User: The target is a DUF5659 domain-containing protein from the Microgenomates group: MTRLNEYRTKDIYLASFISLSGKLLRLERESDFYWFVFENKIMCEEIVSNYWQGESKVEARAFVNAIKGLKTRVFSGDN

The starting binder is an antibody Fv: VH: EVQLVESGGGVVQPGRSLRLSCAASGFTFSNRSMHWVRQAPGKGPEWVAVISSEGDYKHSADSVKGRFTISRDNSFNTLYLQMNSLGPEDTAVYYCARIPVHIFGGTVSLFFDFWGQGTLVTVSS VL: QSVLTQPPSVSGAPGQRVTISCTGSSSDSGAGVSIHWYQQLPGRAPKLLIFDNDLRVSGVPDRFSGSKSGTSASLAITGLQTEDEAYYYCQSYDNSLQIWVFGGGTKVTVL

Structure prediction before any mutation:
């Protein structure tokens, strides 16, 4: 179901970082993990590049809350 | 330093095809989406196409859709634009361009931080 | 489709202030649309000047400034100098169409 113009990752910490700037569309369940699927592949690739370069900055509570939010959705099965 | 060098421009007759190349250096090309932007004489720039870092997603302006194909070869750090069915309206300087990885204050920056010098395409009888 | 409208030209004497408007044609007046500005000297590629409405690229003189209110953005040049004679373009990103949109450009003439 992931369209070529969408970005997906199973890394919940990366997904949480993307969610601060990008739009999470849905979770897609696999047998033992979830894909976090985001709108706009080109935009997300730039966010992801920033994440891995090691100079990214975020508001700390916002990032922690994003992680908690995505963990809750995974636990409850809520997309 | 980042360098983007376009080549392959020239004078062609209407209805013909042309392939542009852009050689990239000074950054990890395979990690970056890449763009073509053109500028007709006396006019503002017009975005033409984007290709994702792995080449699995491509998107183009309606004005060139179906006629132009963006592609890349990450082993040679080269971006391409195949232009088919050229008309006079395609006469322009063609630039390859890049978006920065910079995010400030949680806002994604969607501007072109580096441009090549361009290659001129003239479609003329 | 999104359109960015700029005046075709503006002029000013050395030392004066000029402004360049950039207006979106969309009925969406959202404050989340960022406007970027480029300077293009004759025979050169466009060069980024201002990004995200009002942030200057490193090395750009502080006499260049940007602002945005609603669907309208402005580039101001104070203390106008002869080397500022160039074309200036605004640019935005249309999220719904996932395309990059440029204005038609404004020629700044130093009198």
């Amino acid at each position: 179901m992931t369209r070529l113009n969408e970005y997906r990752t199973k890394d919940i910490y990366l997904a949480s970082f993307i969610s601060l700037s990008g739009k999470l569309l849905r979770l897609e369940r696999e047998s033992d993990f979830y894909w976090f699927v985001f709108e706009n592949k080109i935009m997300c690739e730039e966010i992801v590049s920033n994440y891995w370069q090691g100079e990214s900055k975020v508001e700390a509570r916002a990032f922690v809350n994003a992680i908690k939010g995505l963990k809750t959705r995974v636990f409850s099965g809520d997309n | 330093e980042v360098q983007l060098v376009e080549s392959g421009g020239g004078v062609v007759q209407p209805g013909r095809s042309l392939r542009l190349s852009c050689a990239a250096s000074g950054f990890t090309f395979s990690n970056r989406s890449m763009h073509w932007v053109r500028q007709a004489p006396g006019k503002g720039p017009e975005w033409v196409a984007v290709i994702s870092s792995e080449g699995d997603y491509k998107h183009s302006a309606d004005s060139v859709k179906g006629r132009f194909t963006i592609s890349r070869d990450n082993s040679f750090n080269t971006l391409y634009l195949q232009m088919n069915s050229l008309g006079p309206e395609d006469t322009a300087v063609y630039y390859c361009a890049r978006i920065p990885v910079h995010i400030f204050g949680g806002t994604v920056s969607l501007f072109f931080d580096f441009w090549g010098q361009g290659t001129l395409v003239t479609v003329s009888s | 489709q999104s359109v960015l409208t700029q005046p075709p030209s503006v002029s000013g004497a050395p030392g004066q202030r000029v402004t360049i408007s950039c207006t979106g044609s969309s009925s969406d007046s959202g404050a989340g649309v960022s406007i970027h500005w480029y300077q293009q000297l004759p025979g050169r590629a466009p060069k980024l000047l201002i990004f995200d409405n009002d942030l200057r690229v490193s090395g750009v003189p502080d006499r260049f400034s940007g602002s945005k209110s609603g669907t309208s953005a402005s580039l101001a040049i104070t203390g106008l100098q002869t080397e500022d004679e160039a074309y200036y373009y605004c640019q935005s990103y249309d999220n719904s169409l996932q395309i990059w949109v440029f204005g038609g450009g404004t020629k700044v003439t130093v009198l």

Where do they meet?

Advisor: All structures and outcomes here are computed predictions, not measurements. With each chain numbered sequentially, the site centres on the target helix carrying K41, I42, M43, E45 and E46. VH CDR-H1 and CDR-H2 meet its charged residues and I42, CDR-H3 extends along it, and VL CDR-L3 sits near target N40.

User: The first candidate is VH D113A. What happens?

Advisor: This CDR-H3 aspartate has no stable target contact. Predicted affinity rises, making this the running best. Alanine makes no lasting contact either, and VH V101 leaves target S49, so the contacts don't explain the gain.

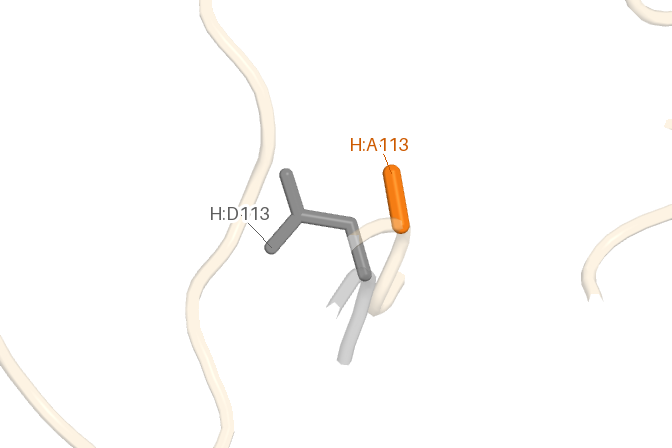
VH D113A, old side chain gray and new orange, with no target residue (blue in other close-ups) near enough to draw. Only one of the repeated predictions is pictured each time, with dashes for its possible hydrogen bonds; some don't hold up in repeat predictions, and the text doesn't count them.

User: And VH G106D?

Advisor: The glycine backbone, in CDR-H3, hydrogen-bonds to target S21. Predicted affinity falls sharply, and no reliable pose emerges. The loop may need glycine's small size or flexibility here.

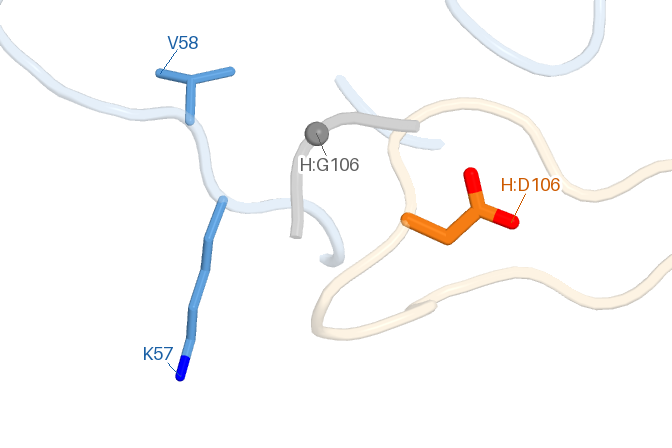
VH G106D overlaid on the earlier pose, near target K57 and V58.

User: What about VH S53Y, D56I and G106Y?

Advisor: In CDR-H2, S53 hydrogen-bonds to target E45 and D56 salt-bridges target K41, while G106 bonds to target S21. The trio is expected to reduce affinity greatly. Placement becomes uncertain, possibly because bulky groups displace polar contacts.

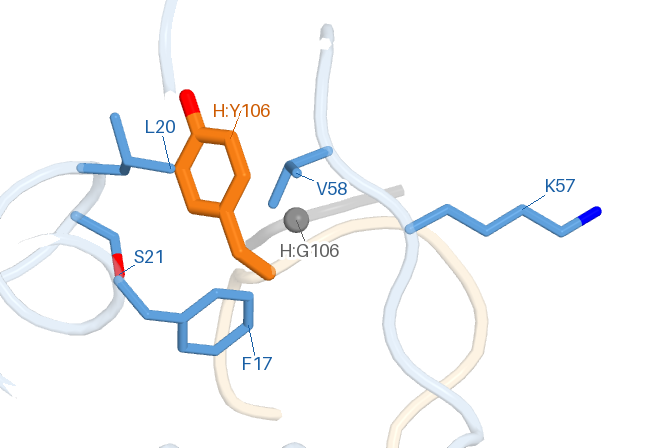
VH G106Y near target F17, L20, S21, K57 and V58.

User: VH S52G?

Advisor: S52 rests against target K41. Removing its side chain is predicted to weaken binding severely, leaving no dependable pose. Serine may help hold CDR-H2 in shape.

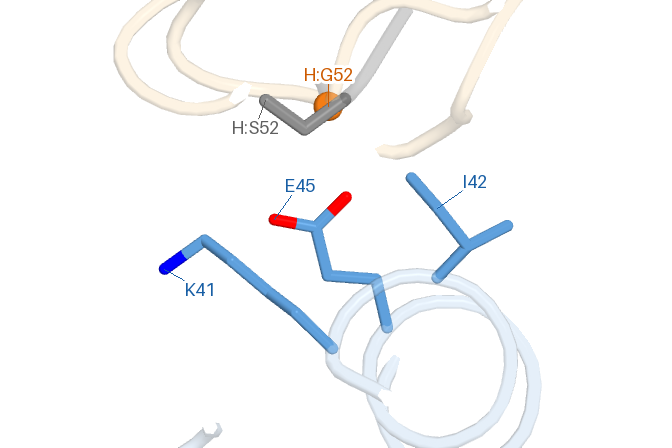
VH S52G beside target K41, I42 and E45.

User: How do VH I51F and I103K fare with VL Y93R?

Advisor: VH I51 grazes target I42, VH I103 currently lacks a steady partner, and VL Y93 hydrogen-bonds to target N40. Predicted affinity falls steeply. Without a trustworthy pose, the cause is unclear.

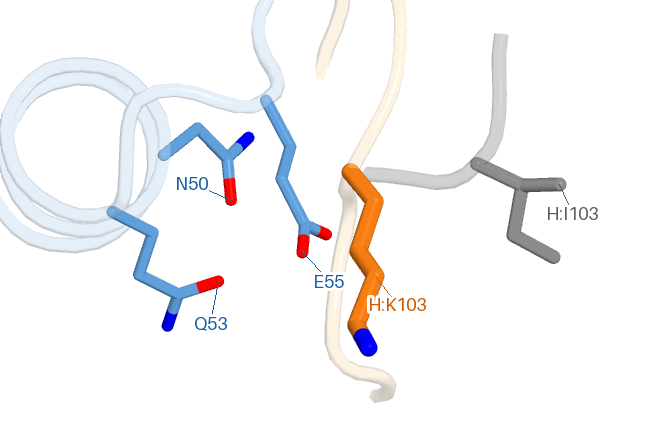
VH I103K near target N50, Q53 and E55.

User: And VH V50Y with VL Y93L and Q98M?

Advisor: VH V50 lies against target I42, while VL Y93 and Q98 hydrogen-bond to target N40 and N5, respectively. This candidate is expected to reduce affinity greatly. The complex is unresolved; crowding at I42 and lost hydrogen bonds are both plausible causes.

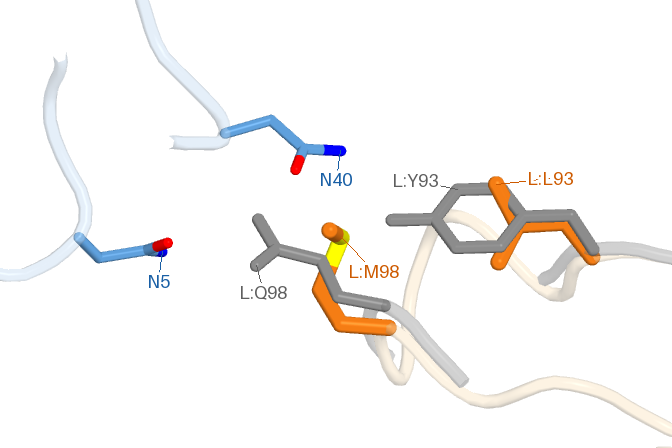
VL Q98M and Y93L overlaid on the earlier pose, by target N5 and N40.

User: What does VH V101H do?

Advisor: V101 lightly brushes target N50, Q53 and E55. Histidine is predicted to weaken binding markedly, with no convincing pose. Its larger, polar ring may fit poorly along the helix.

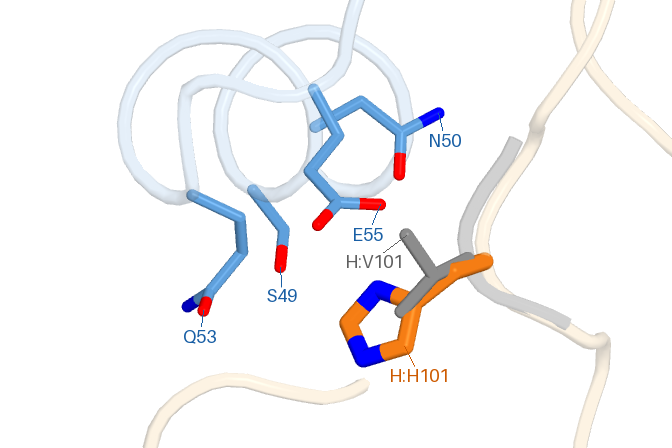
VH V101H near target S49, N50, Q53 and E55.

User: VH D56S?

Advisor: D56 pairs with target K41 but also sits near the like-charged target E45. Predicted affinity falls. Serine only skims target L4 and K41, while VH E54 takes over both the salt bridge and the proximity to E45, so the contacts don't clearly explain the loss.

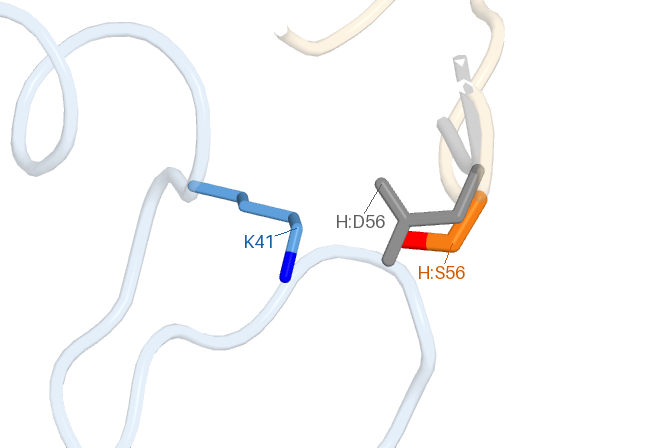
VH D56S beside target K41.

User: How about VH G105L?

Advisor: G105 shares a backbone-to-backbone hydrogen bond with target K57. Leucine is expected to enhance affinity and joins VH D113A in the running best. It nestles against target K57 and V58, while VH V101 gains packing with target S49 and N50, and VH I103 with N50. Added nonpolar contact probably seats CDR-H3 better.

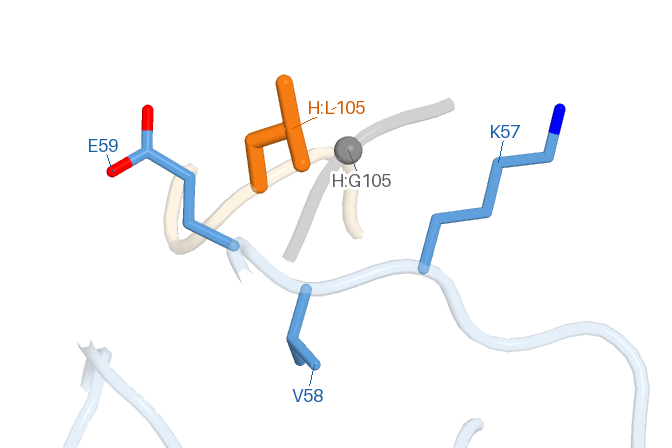
VH G105L beside target K57, V58 and E59.

User: What of VH D56N and P100H with VL Q98R?

Advisor: VH D56 bridges to target K41, VH P100 grazes target E46, and VL Q98 contacts target N5 and N40. Predicted affinity rises, and all three carry forward. VL R98 salt-bridges target E39, whereas VH N56 and H100 make only glancing contact. VH V101 and L110 gain packing around target E46, though CDR-H3 loses some elsewhere. The new bridge or the repacking could be responsible.

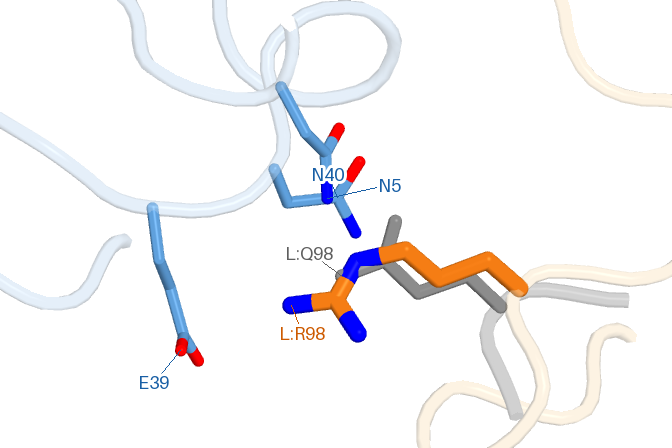
VL Q98R with target N5, E39 and N40.

User: VH S33D, S52A and Y57F?

Advisor: S33 hydrogen-bonds to target E46, S52 meets target K41, and Y57 covers target L4, N5 and I42. Together these mutations are predicted to weaken binding severely. No pose is reliable; repulsion between the new aspartate and E46 is one possible contributor.

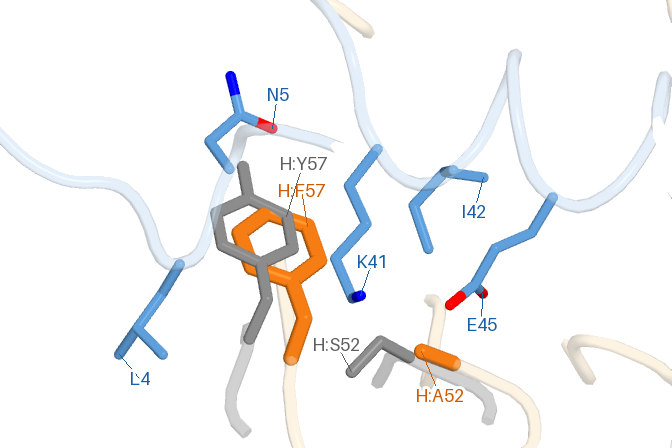
VH Y57F and S52A near target L4, N5, K41, I42 and E45.

User: And VH V50F, S52G and G106F?

Advisor: V50 and S52 lean on target I42 and K41, and G106 now brushes target L20 and S21. Predicted affinity falls far, with no settled placement. S52G is already damaging alone, so the phenylalanines' share is unknown.

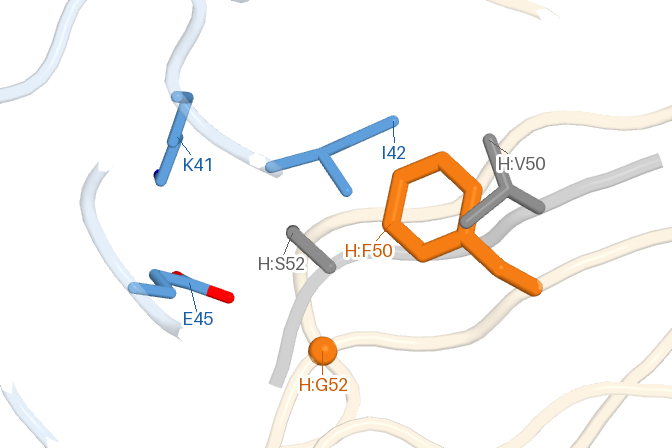
VH S52G and V50F by target K41, I42 and E45.

User: What about VH R32Y, I99D and L110R?

Advisor: All three original residues contact target E46, R32 through a salt bridge, and L110 also meets target M43. The set is expected to reduce affinity drastically. There is no credible pose, but removing a positive charge and adding a negative one near E46 is probably unfavorable.

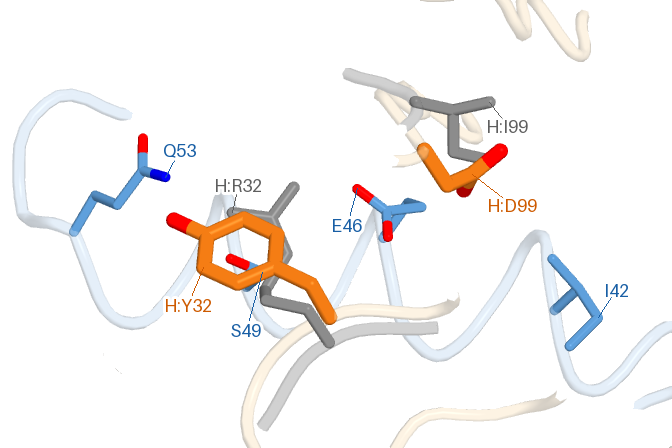
VH R32Y and I99D overlaid on the earlier pose, near target I42, E46, S49 and Q53.

User: VH N56S?

Advisor: N56 just reaches target L4 and K41. Predicted affinity is essentially unchanged, so the running best stays. Serine hydrogen-bonds to K41, apparently for little net benefit.

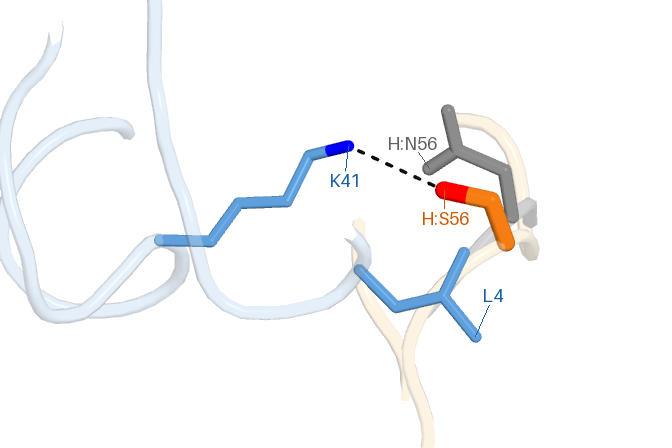
VH N56S with target L4 and K41.

User: How does VH N56D do with VL N95Y and R98Q?

Advisor: VH N56 skims target L4 and K41, VL N95 hydrogen-bonds to target N40, and VL R98 pairs with target E39. This combination is predicted to strengthen binding and becomes the running best. The two reversions restore the K41 salt bridge and the hydrogen bond to target N5, while VL Y95 settles against target M43 as VL Y93 leaves it. Aromatic rings suit methionine, which may help, but no mutation is isolated.

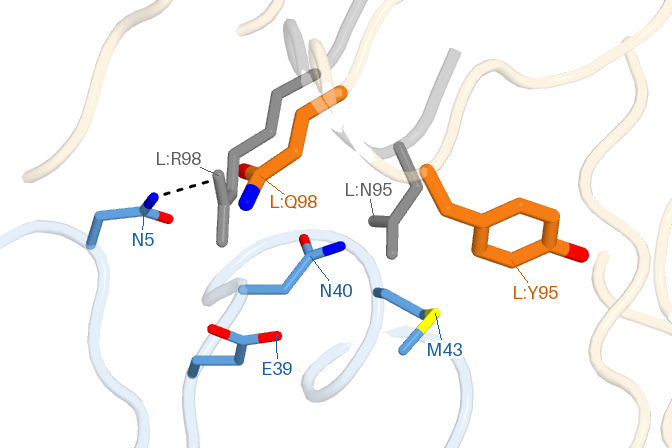
VL R98Q and N95Y with target N5, E39, N40 and M43.

User: VH D56Q, I99K and G106N?

Advisor: D56 pairs with target K41, I99 lies against target E46, and G106 grazes target L20 and S21. Predicted affinity falls heavily, even though VH K99 salt-bridges E46 and VH N106 makes a backbone hydrogen bond with target K57. The K41 bridge disappears, as does some CDR-H3 packing against target F17, E46 and N50, perhaps outweighing the gains.

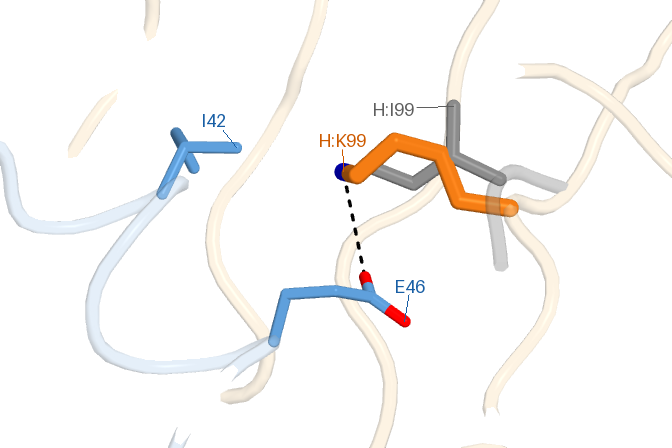
VH I99K beside target I42 and E46.

User: And VH D56K?

Advisor: The aspartate forms the salt bridge with target K41. Predicted affinity holds about level, and the running best keeps D56. Lysine merely brushes target L4, while VH E54 picks up K41. That shift also accompanies the drop with D56S, so these contacts don't explain the difference.

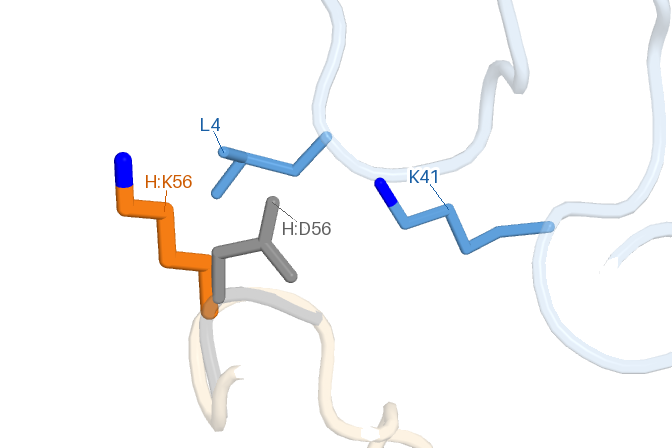
VH D56K near target L4 and K41.

User: What does VH S33F do?

Advisor: S33 touches target I42 and hydrogen-bonds to target E46. Phenylalanine is expected to reduce affinity greatly and yields no dependable pose. Its ring cannot make that bond and probably crowds the helix.

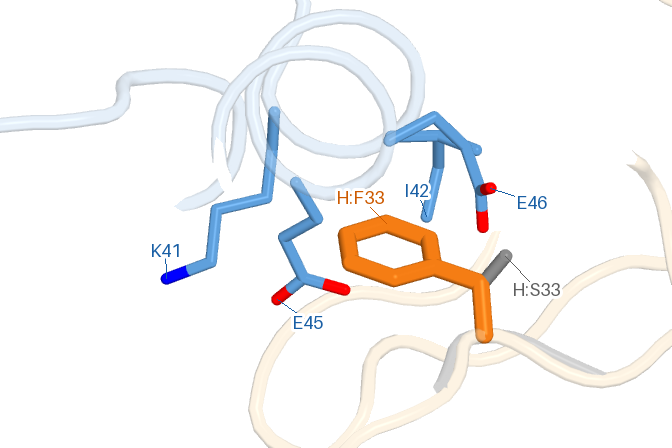
VH S33F overlaid on the earlier pose, by target K41, I42, E45 and E46.

User: Which design is best overall?

Advisor: The one carrying VH P100H, G105L and D113A with VL N95Y. Its interface is confidently modelled, and its predicted affinity is far above the start's.

Its sequence is: VH: EVQLVESGGGVVQPGRSLRLSCAASGFTFSNRSMHWVRQAPGKGPEWVAVISSEGDYKHSADSVKGRFTISRDNSFNTLYLQMNSLGPEDTAVYYCARIHVHIFLGTVSLFFAFWGQGTLVTVSS VL: QSVLTQPPSVSGAPGQRVTISCTGSSSDSGAGVSIHWYQQLPGRAPKLLIFDNDLRVSGVPDRFSGSKSGTSASLAITGLQTEDEAYYYCQSYDYSLQIWVFGGGTKVTVL

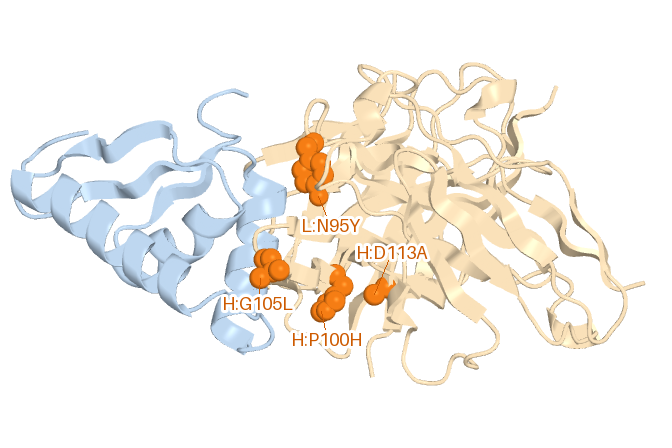
The whole final complex, target pale blue and binder pale orange, with side chains that differ from the start as orange spheres.

User: What does this target want from a binder?

Advisor: The predictions favor polar partners for the helix's charges and nonpolar cover beside them. Target E46 takes the positive VH R32 and small, polar S33, while target K41 and E45 meet VH S52 and S53. VH D56 also pairs with K41, though lysine there does about as well.

Target I42 is enclosed by VH V50, VH Y57 and VL W100, and target M43 by VH V108, VH L110 and VL Y95. VL Y93 and Q98 supply hydrogen bonds to target N40 and N5. In VH CDR-H3, the predictions favor aliphatic side chains at 99, 101, 103 and 105, glycine at 106 and alanine at 113.

The clearest things to avoid in VH are a bulky ring at 33, glycine at 52, histidine at 101 and aspartate at 106. Aromatics at VH 50, charges at VH 99 and replacements of VL Y93 also look unfavorable, but that evidence comes only from combined mutations.